# Mutational analysis of an antibody Fv designed against a PIN domain

The target is a bacterial PIN domain-containing protein.

Target sequence: MKRVFLDANVLFTAAHNPSGKAALLMELAERVYWHLMTSELACEEARRNICIKFPDCLPRIEELCRSIHIVSHVHEMDCPLELPDKDKPIFMAAVQGRASHLLTGDLAHFGPFMNKASETQYIVIQTVSDFFLSFLSE

Starting Fv, numbered sequentially along each chain: VH: QVQLVQSGAEVKKPGASVKVSCKGSGYSLTGSIIHWVRQAPGQRLEWIGEIFVPLNVIRYNQKFKGRVTLTVDISASTAYMELSSLRSEDTAVYYCARLWILNLSRYIWGQGTLVTVSS VL: DVVMTQSPLSLPVTPGEPASISCRSSQSLVDALGTNSLNWYLQKPGQSPQLLIYGATNRVSGVPDRFSGSGSGTDFTLKISRVEAEDVGVYYCMQYKQDPFTFGQGTKVEIK

Predicted structure:
Amino acid sequence: MKRVFLDANVLFTAAHNPSGKAALLMELAERVYWHLMTSELACEEARRNICIKFPDCLPRIEELCRSIHIVSHVHEMDCPLELPDKDKPIFMAAVQGRASHLLTGDLAHFGPFMNKASETQYIVIQTVSDFFLSFLSE
Amino acid sequence: QVQLVQSGAEVKKPGASVKVSCKGSGYSLTGSIIHWVRQAPGQRLEWIGEIFVPLNVIRYNQKFKGRVTLTVDISASTAYMELSSLRSEDTAVYYCARLWILNLSRYIWGQGTLVTVSS
Amino acid sequence: DVVMTQSPLSLPVTPGEPASISCRSSQSLVDALGTNSLNWYLQKPGQSPQLLIYGATNRVSGVPDRFSGSGSGTDFTLKISRVEAEDVGVYYCMQYKQDPFTFGQGTKVEIK
């Protein structure tokens, strides 16, 4: 069973773009193909960005965050990846949740770690697009 | 053109089994959800089950409890539905339908396979 | 099982006139995303079913814009603004919120 941790930008995209791949990921999870998780920190960031850019979508982001498993907050864990301080808690929440995958659109900071599971605590870090494309090569 | 081509019509006796094939033409099944649906004469469509090919996750309509088996042979680009312990009420056209996981709005259907169960 | 009920079951229409088909579910079809897990299919005479509308309201690419879906929760409608001869066939709604996926009885649209 794939255990898929969602970064804030994936939640943000799912909430305001219901025809996109992020929303598709959520729809397929209801058929139990994979288990979704996130953190309260990711939800708060997504809510904040929705409030700024797409306030009419606030009910959607609230529903998404209510329907996804929330990993417990992690305060004092050393992050083994060279990430900005704001991104370290996202990765460490994925570790705490025993995620098999961390999905993010943050190429600037997570890009160096994409598809390098042996360097990222055996968590495959991918974009949503690459996650779906991986099923074509298998 | 992308198609699903099903095996030909079959006539079976009660108690027998039937195995319907569904071959993807022009593409691999690896990125697919394959549904099986049937339609008895004059009746509504009835969902039999599905296989999520990438993870080999199979779900069945409980109505067919223990009588249906769904499989996929990736190398042959072919999905199969086997229905056992056939009864006269299993007489129907059986369809496979393929959903592409990268575009859930795309749903292509096989041409249908008539299975007739008679003594 | 979620019971899907269509009305009317038979719908004779004059070409160029509107048509409306109702579908009611025994349970709410709203998913966690606020999207309704309902599809509309057309089965033309002698053909396999084809998907017209997904998620209650989203027209499949290549489906004419005279087709539109609406509704939420338990009550859904498919409308054809101007029926054409090629639109004849049986229309089905289907829910995919809950296993087993279930279809309506069908609505036979034909030219009178």

Nothing was tested experimentally: all structures and effects on binding are computational predictions.

## 1. VH E50L, F52W and V57F

Three CDR-H2 residues change together. In the starting design, VH E50 hydrogen-bonds to target Y33, VH F52 lies against target Y33 and W34, and VH V57 also touches target Y33. The predicted effect is strongly negative. The Fv cannot be placed reliably, and although a lost hydrogen bond and added bulk are plausible causes, no single mutation can be blamed.

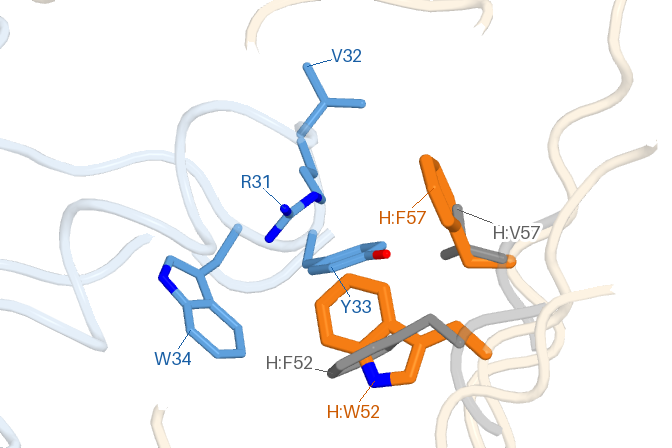
VH F52W and V57F overlaid on the earlier pose, with old side chains gray, new ones orange and target R31, V32, Y33 and W34 blue. The close-ups each come from a single predicted structure, whose polar contacts are dashed; the text goes by what most predictions agree on, which may be fewer bonds.

## 2. VH L102I

In CDR-H3, VH L102 rests against target F132. Exchanging it for its isomer has a negative predicted effect, so the starting design stands. The binding geometry is uncertain, but branching nearer the backbone may suit this position poorly.

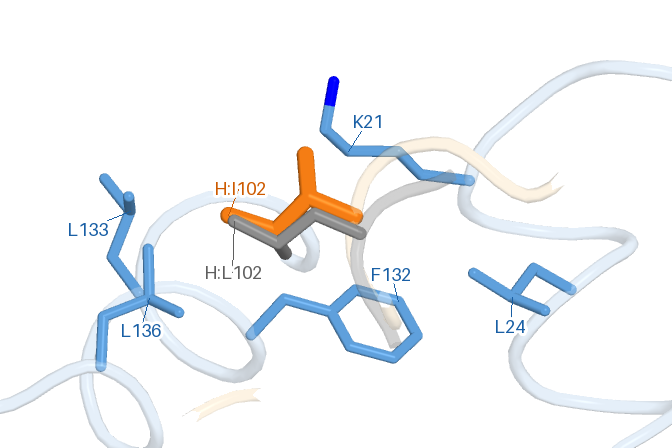
VH L102I with target L24, F132 and L136.

## 3. VH V57I

This mutation adds one carbon to VH V57, which contacts target Y33. The predicted effect is positive, and the variant becomes the best design so far. Isoleucine keeps the same partner, probably covering the aromatic ring more fully at little cost in bulk.

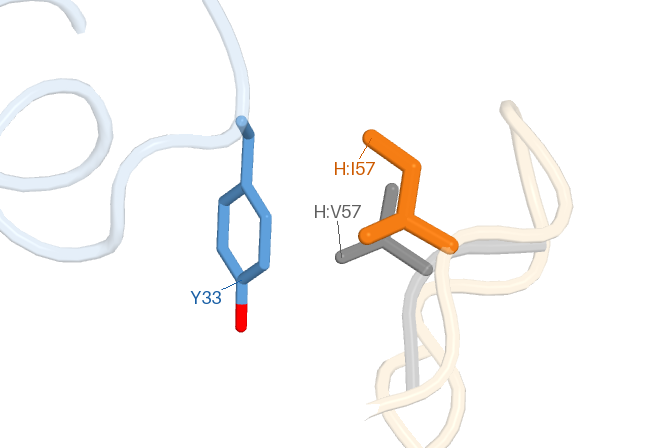
VH V57I beside target Y33.

## 4. VH P54L, VH L102I and VL Y96G

VH P54 meets target F135, VH L102 meets target F132 and L136, and VL Y96 grazes target E27 and R31. Changing all three is predicted to be strongly negative and yields no dependable pose. VH L102I is already unfavorable alone; removing a proline and introducing a glycine may also loosen the loops.

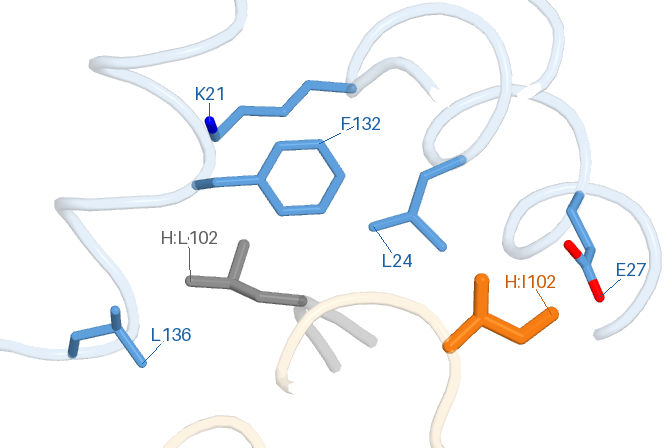
VH L102I overlaid on the earlier pose, with target L24, F132 and L136.

## 5. VL D99Y

VL D99, in CDR-L3, has no stable contact with the target. Tyrosine here has a positive predicted effect and is carried forward. Its ring lies against target R31, while VH R59 gains hydrogen bonds to the backbone of target R31 and V32, and VL D31 no longer sits close to the like-charged target E30. An aromatic face suits arginine's long side chain and may help settle the neighboring loops.

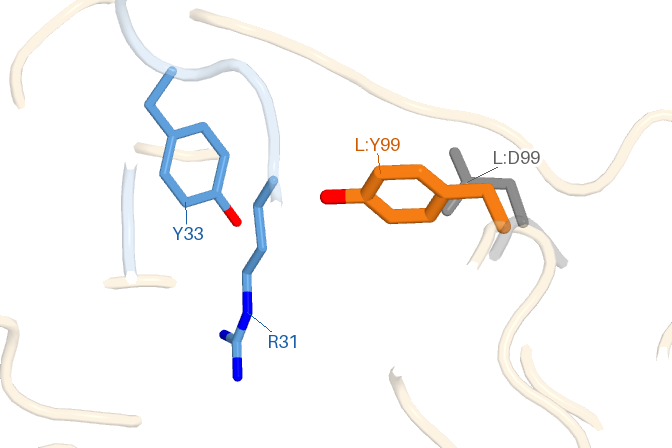
VL D99Y with target R31 and Y33.

## 6. VH S28G

This mutation removes the side chain of VH S28, a CDR-H1 residue without a persistent target partner. The predicted effect is neutral, and serine stays. Glycine makes no lasting contact either, suggesting that the position is peripheral.

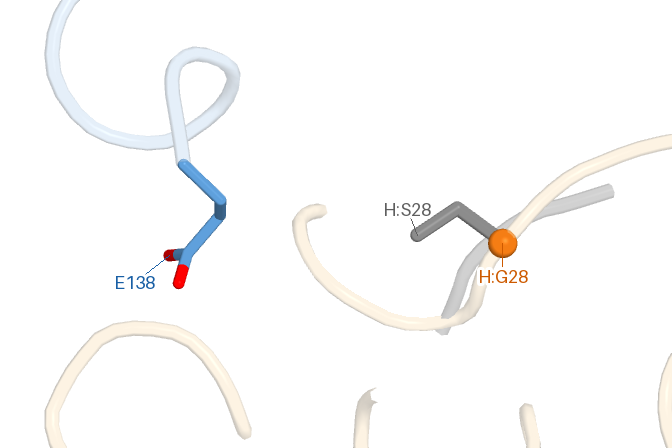
VH S28G with target E138.

## 7. VH L55N

An amide replaces VH L55, which touches target K2 and F135. The prediction is negative, and leucine is retained. Asparagine hydrogen-bonds to the backbone of target Y33, and VH I57 reaches target M1, but these gains apparently fail to repay the lost nonpolar packing.

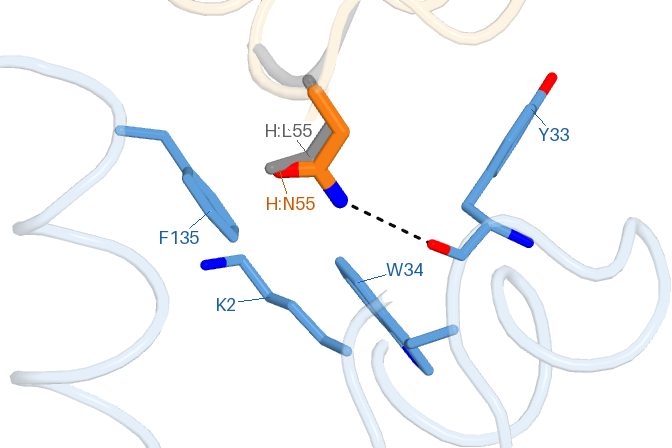
VH L55N with target K2, Y33, W34 and F135.

## 8. VH F52Y

A hydroxyl is added to VH F52, the ring contacting target Y33 and W34. A strongly negative predicted effect follows, with no trustworthy model of the complex. The site may lack either room for the hydroxyl or a partner to satisfy it.

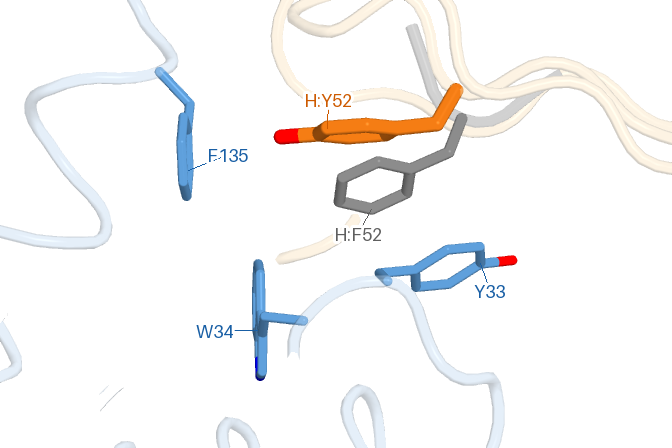
VH F52Y overlaid on the earlier pose, with target Y33, W34 and F135.

## 9. VH L104F

VH L104 sits against L24, E27 and L28 on a target helix. With phenylalanine, the prediction is essentially unchanged, so leucine stays. The ring keeps the same partners. Elsewhere, VL L33 gains contact with target R60, but VH I101 loses target F135 and VL D31 approaches the like-charged target E27; these shifts may cancel.

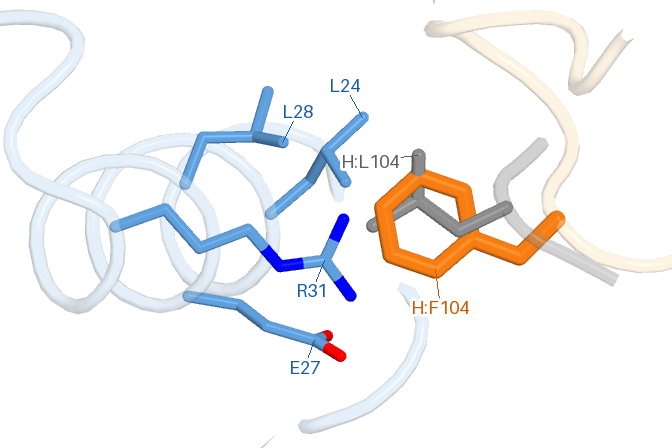
VH L104F with target L24, E27, L28 and R31.

## 10. VH I101V

VH I101, which touches target F135, is shortened by one carbon. The effect is predicted to be positive, making this the best design so far. Valine contacts target F132 instead, and its smaller size perhaps lets CDR-H3 sit more comfortably against this hydrophobic surface.

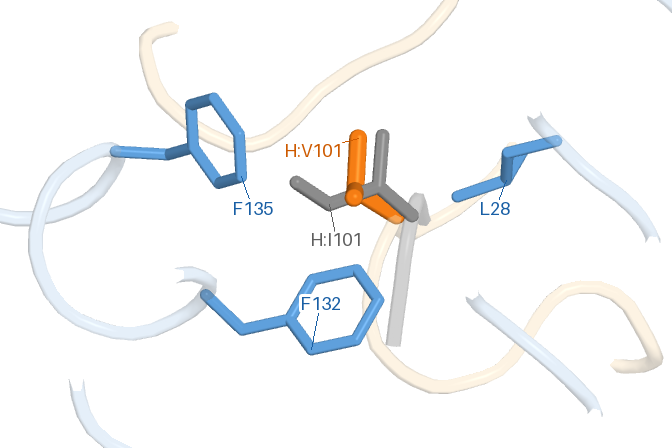
VH I101V with target L28, F132 and F135.

## 11. VH L55R, VL A32S and VL K97R

VH L55 contacts target K2 and F135, VL A32 brushes target E30, E63, L64 and S67, and VL K97 forms a salt bridge with target E30. Together, the mutations have a strongly negative predicted effect. The new contacts cannot be assigned. Arginine at VH 55 could repel target K2 and sacrifice nonpolar packing, but the VL mutations may also contribute.

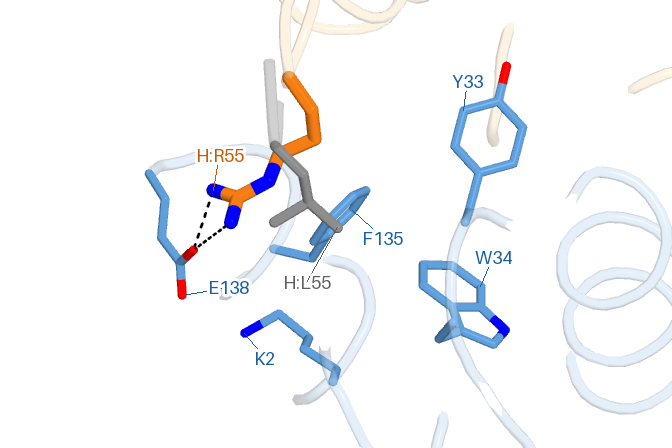
VH L55R with target K2, Y33, W34 and F135.

## 12. VH F52L

An aliphatic side chain replaces the VH F52 ring beside target Y33 and W34. The predicted effect is strongly negative, and the pose is unresolved. Since tyrosine also fares badly, the site seems to need both the shape of phenylalanine and its nonpolar edge.

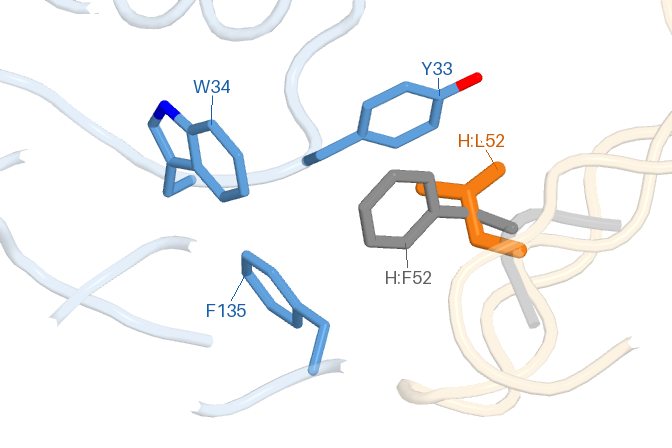
VH F52L overlaid on the earlier pose, with target Y33, W34 and F135.

## 13. VH T30N

VH T30 touches the target's terminal E138. Asparagine is neutral in its predicted effect and is not adopted. It hydrogen-bonds to the backbone of target F135 and L136, but VH V101 loses contact with target F132, possibly offsetting the gain.

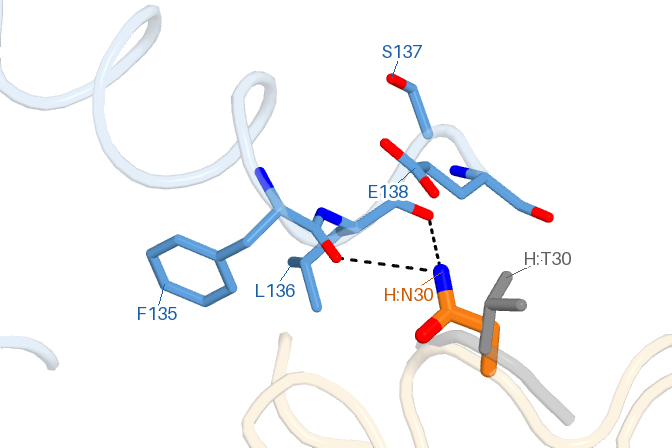
VH T30N with target F135, L136, S137 and E138.

## 14. VH V101Y

Tyrosine takes the place of VH V101, which lies against target F132. The prediction is strongly negative, and valine remains. No reliable pose emerges, but crowding would explain both this outcome and the preference for valine over isoleucine.

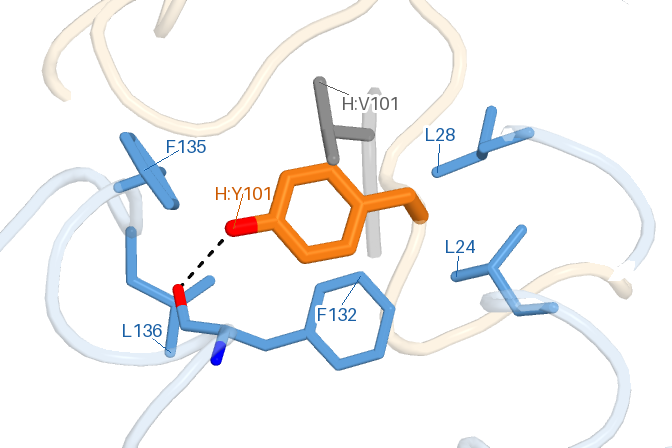
VH V101Y overlaid on the earlier pose, with target L28, F132, F135 and L136.

## 15. VH L102R, VL D31T and VL F101Y

VH L102 contacts target F132, VL D31 skims target E30, and VL F101 rests on target R31. The combined predicted effect is positive, and all three mutations are kept.

VH R102 lies along target L136 and hydrogen-bonds to the backbone of target S137. VL T31 packs against target E30, while VL Y101 only grazes target R31. Elsewhere, the VL A32 backbone hydrogen-bonds to target E30, and VL Y99 gains contact with target V32 and a hydrogen bond to the target R31 backbone. VH R59 loses its bond to that backbone, and VH V101 leaves target F132. Arginine's reach and the removal of an acid near target E30 may both help, but neither is tested alone.

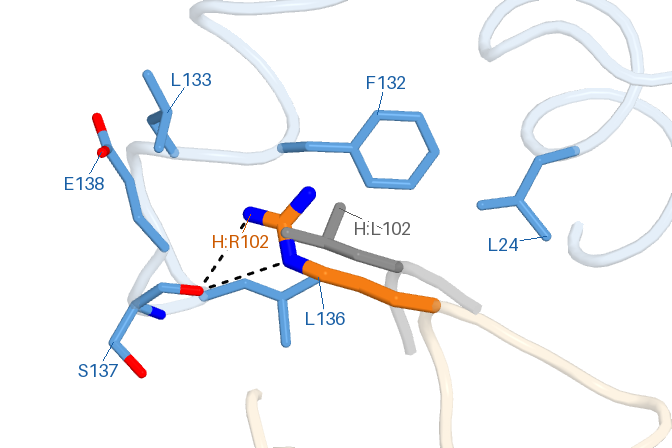
VH L102R with target F132, L136, S137 and E138.

## The resulting design and the target's preferences

Variant 15 is the best overall, with a strongly positive predicted effect relative to the start and a confidently modelled interface. It carries VH V57I, I101V and L102R, and VL D31T, D99Y and F101Y.

Final sequence: VH: QVQLVQSGAEVKKPGASVKVSCKGSGYSLTGSIIHWVRQAPGQRLEWIGEIFVPLNIIRYNQKFKGRVTLTVDISASTAYMELSSLRSEDTAVYYCARLWVRNLSRYIWGQGTLVTVSS VL: DVVMTQSPLSLPVTPGEPASISCRSSQSLVTALGTNSLNWYLQKPGQSPQLLIYGATNRVSGVPDRFSGSGSGTDFTLKISRVEAEDVGVYYCMQYKQYPYTFGQGTKVEIK

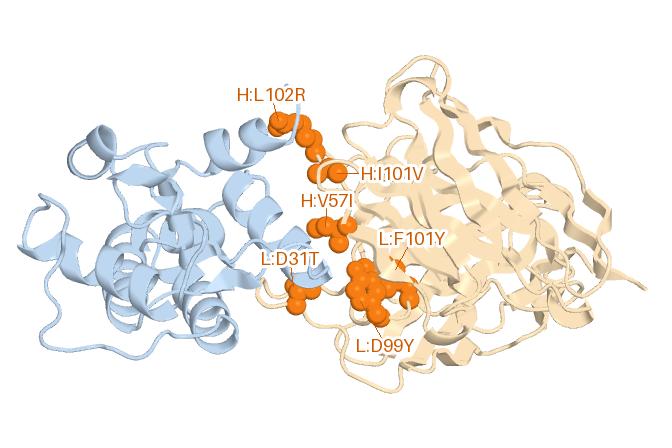
The final complex, with the target pale blue, the Fv pale orange and side chains that differ from the start as orange spheres.

The predictions favor closely fitted nonpolar side chains against target Y33, W34 and F135: phenylalanine at VH 52, leucine at VH 55 and isoleucine at VH 57. VH E50 adds a hydrogen bond and VH P54 further packing, though neither is varied alone. In CDR-H3, they favor a small hydrophobic residue at VH 101 and accept leucine or phenylalanine at VH 104. Arginine at VH 102 reaches the target's tail, with support only in combination.

VL mainly engages target E30 and R31. The favored arrangement has tyrosine at VL 99, a lysine salt bridge from VL 97 and, less certainly, an uncharged residue at VL 31, while VL L33 covers target A23, M26 and L64.

The predictions argue against replacing VH F52, a polar residue at VH 55, a bulky ring at VH 101 and isoleucine at VH 102. They also caution against buying a hydrogen bond at the expense of well-fitted nonpolar packing.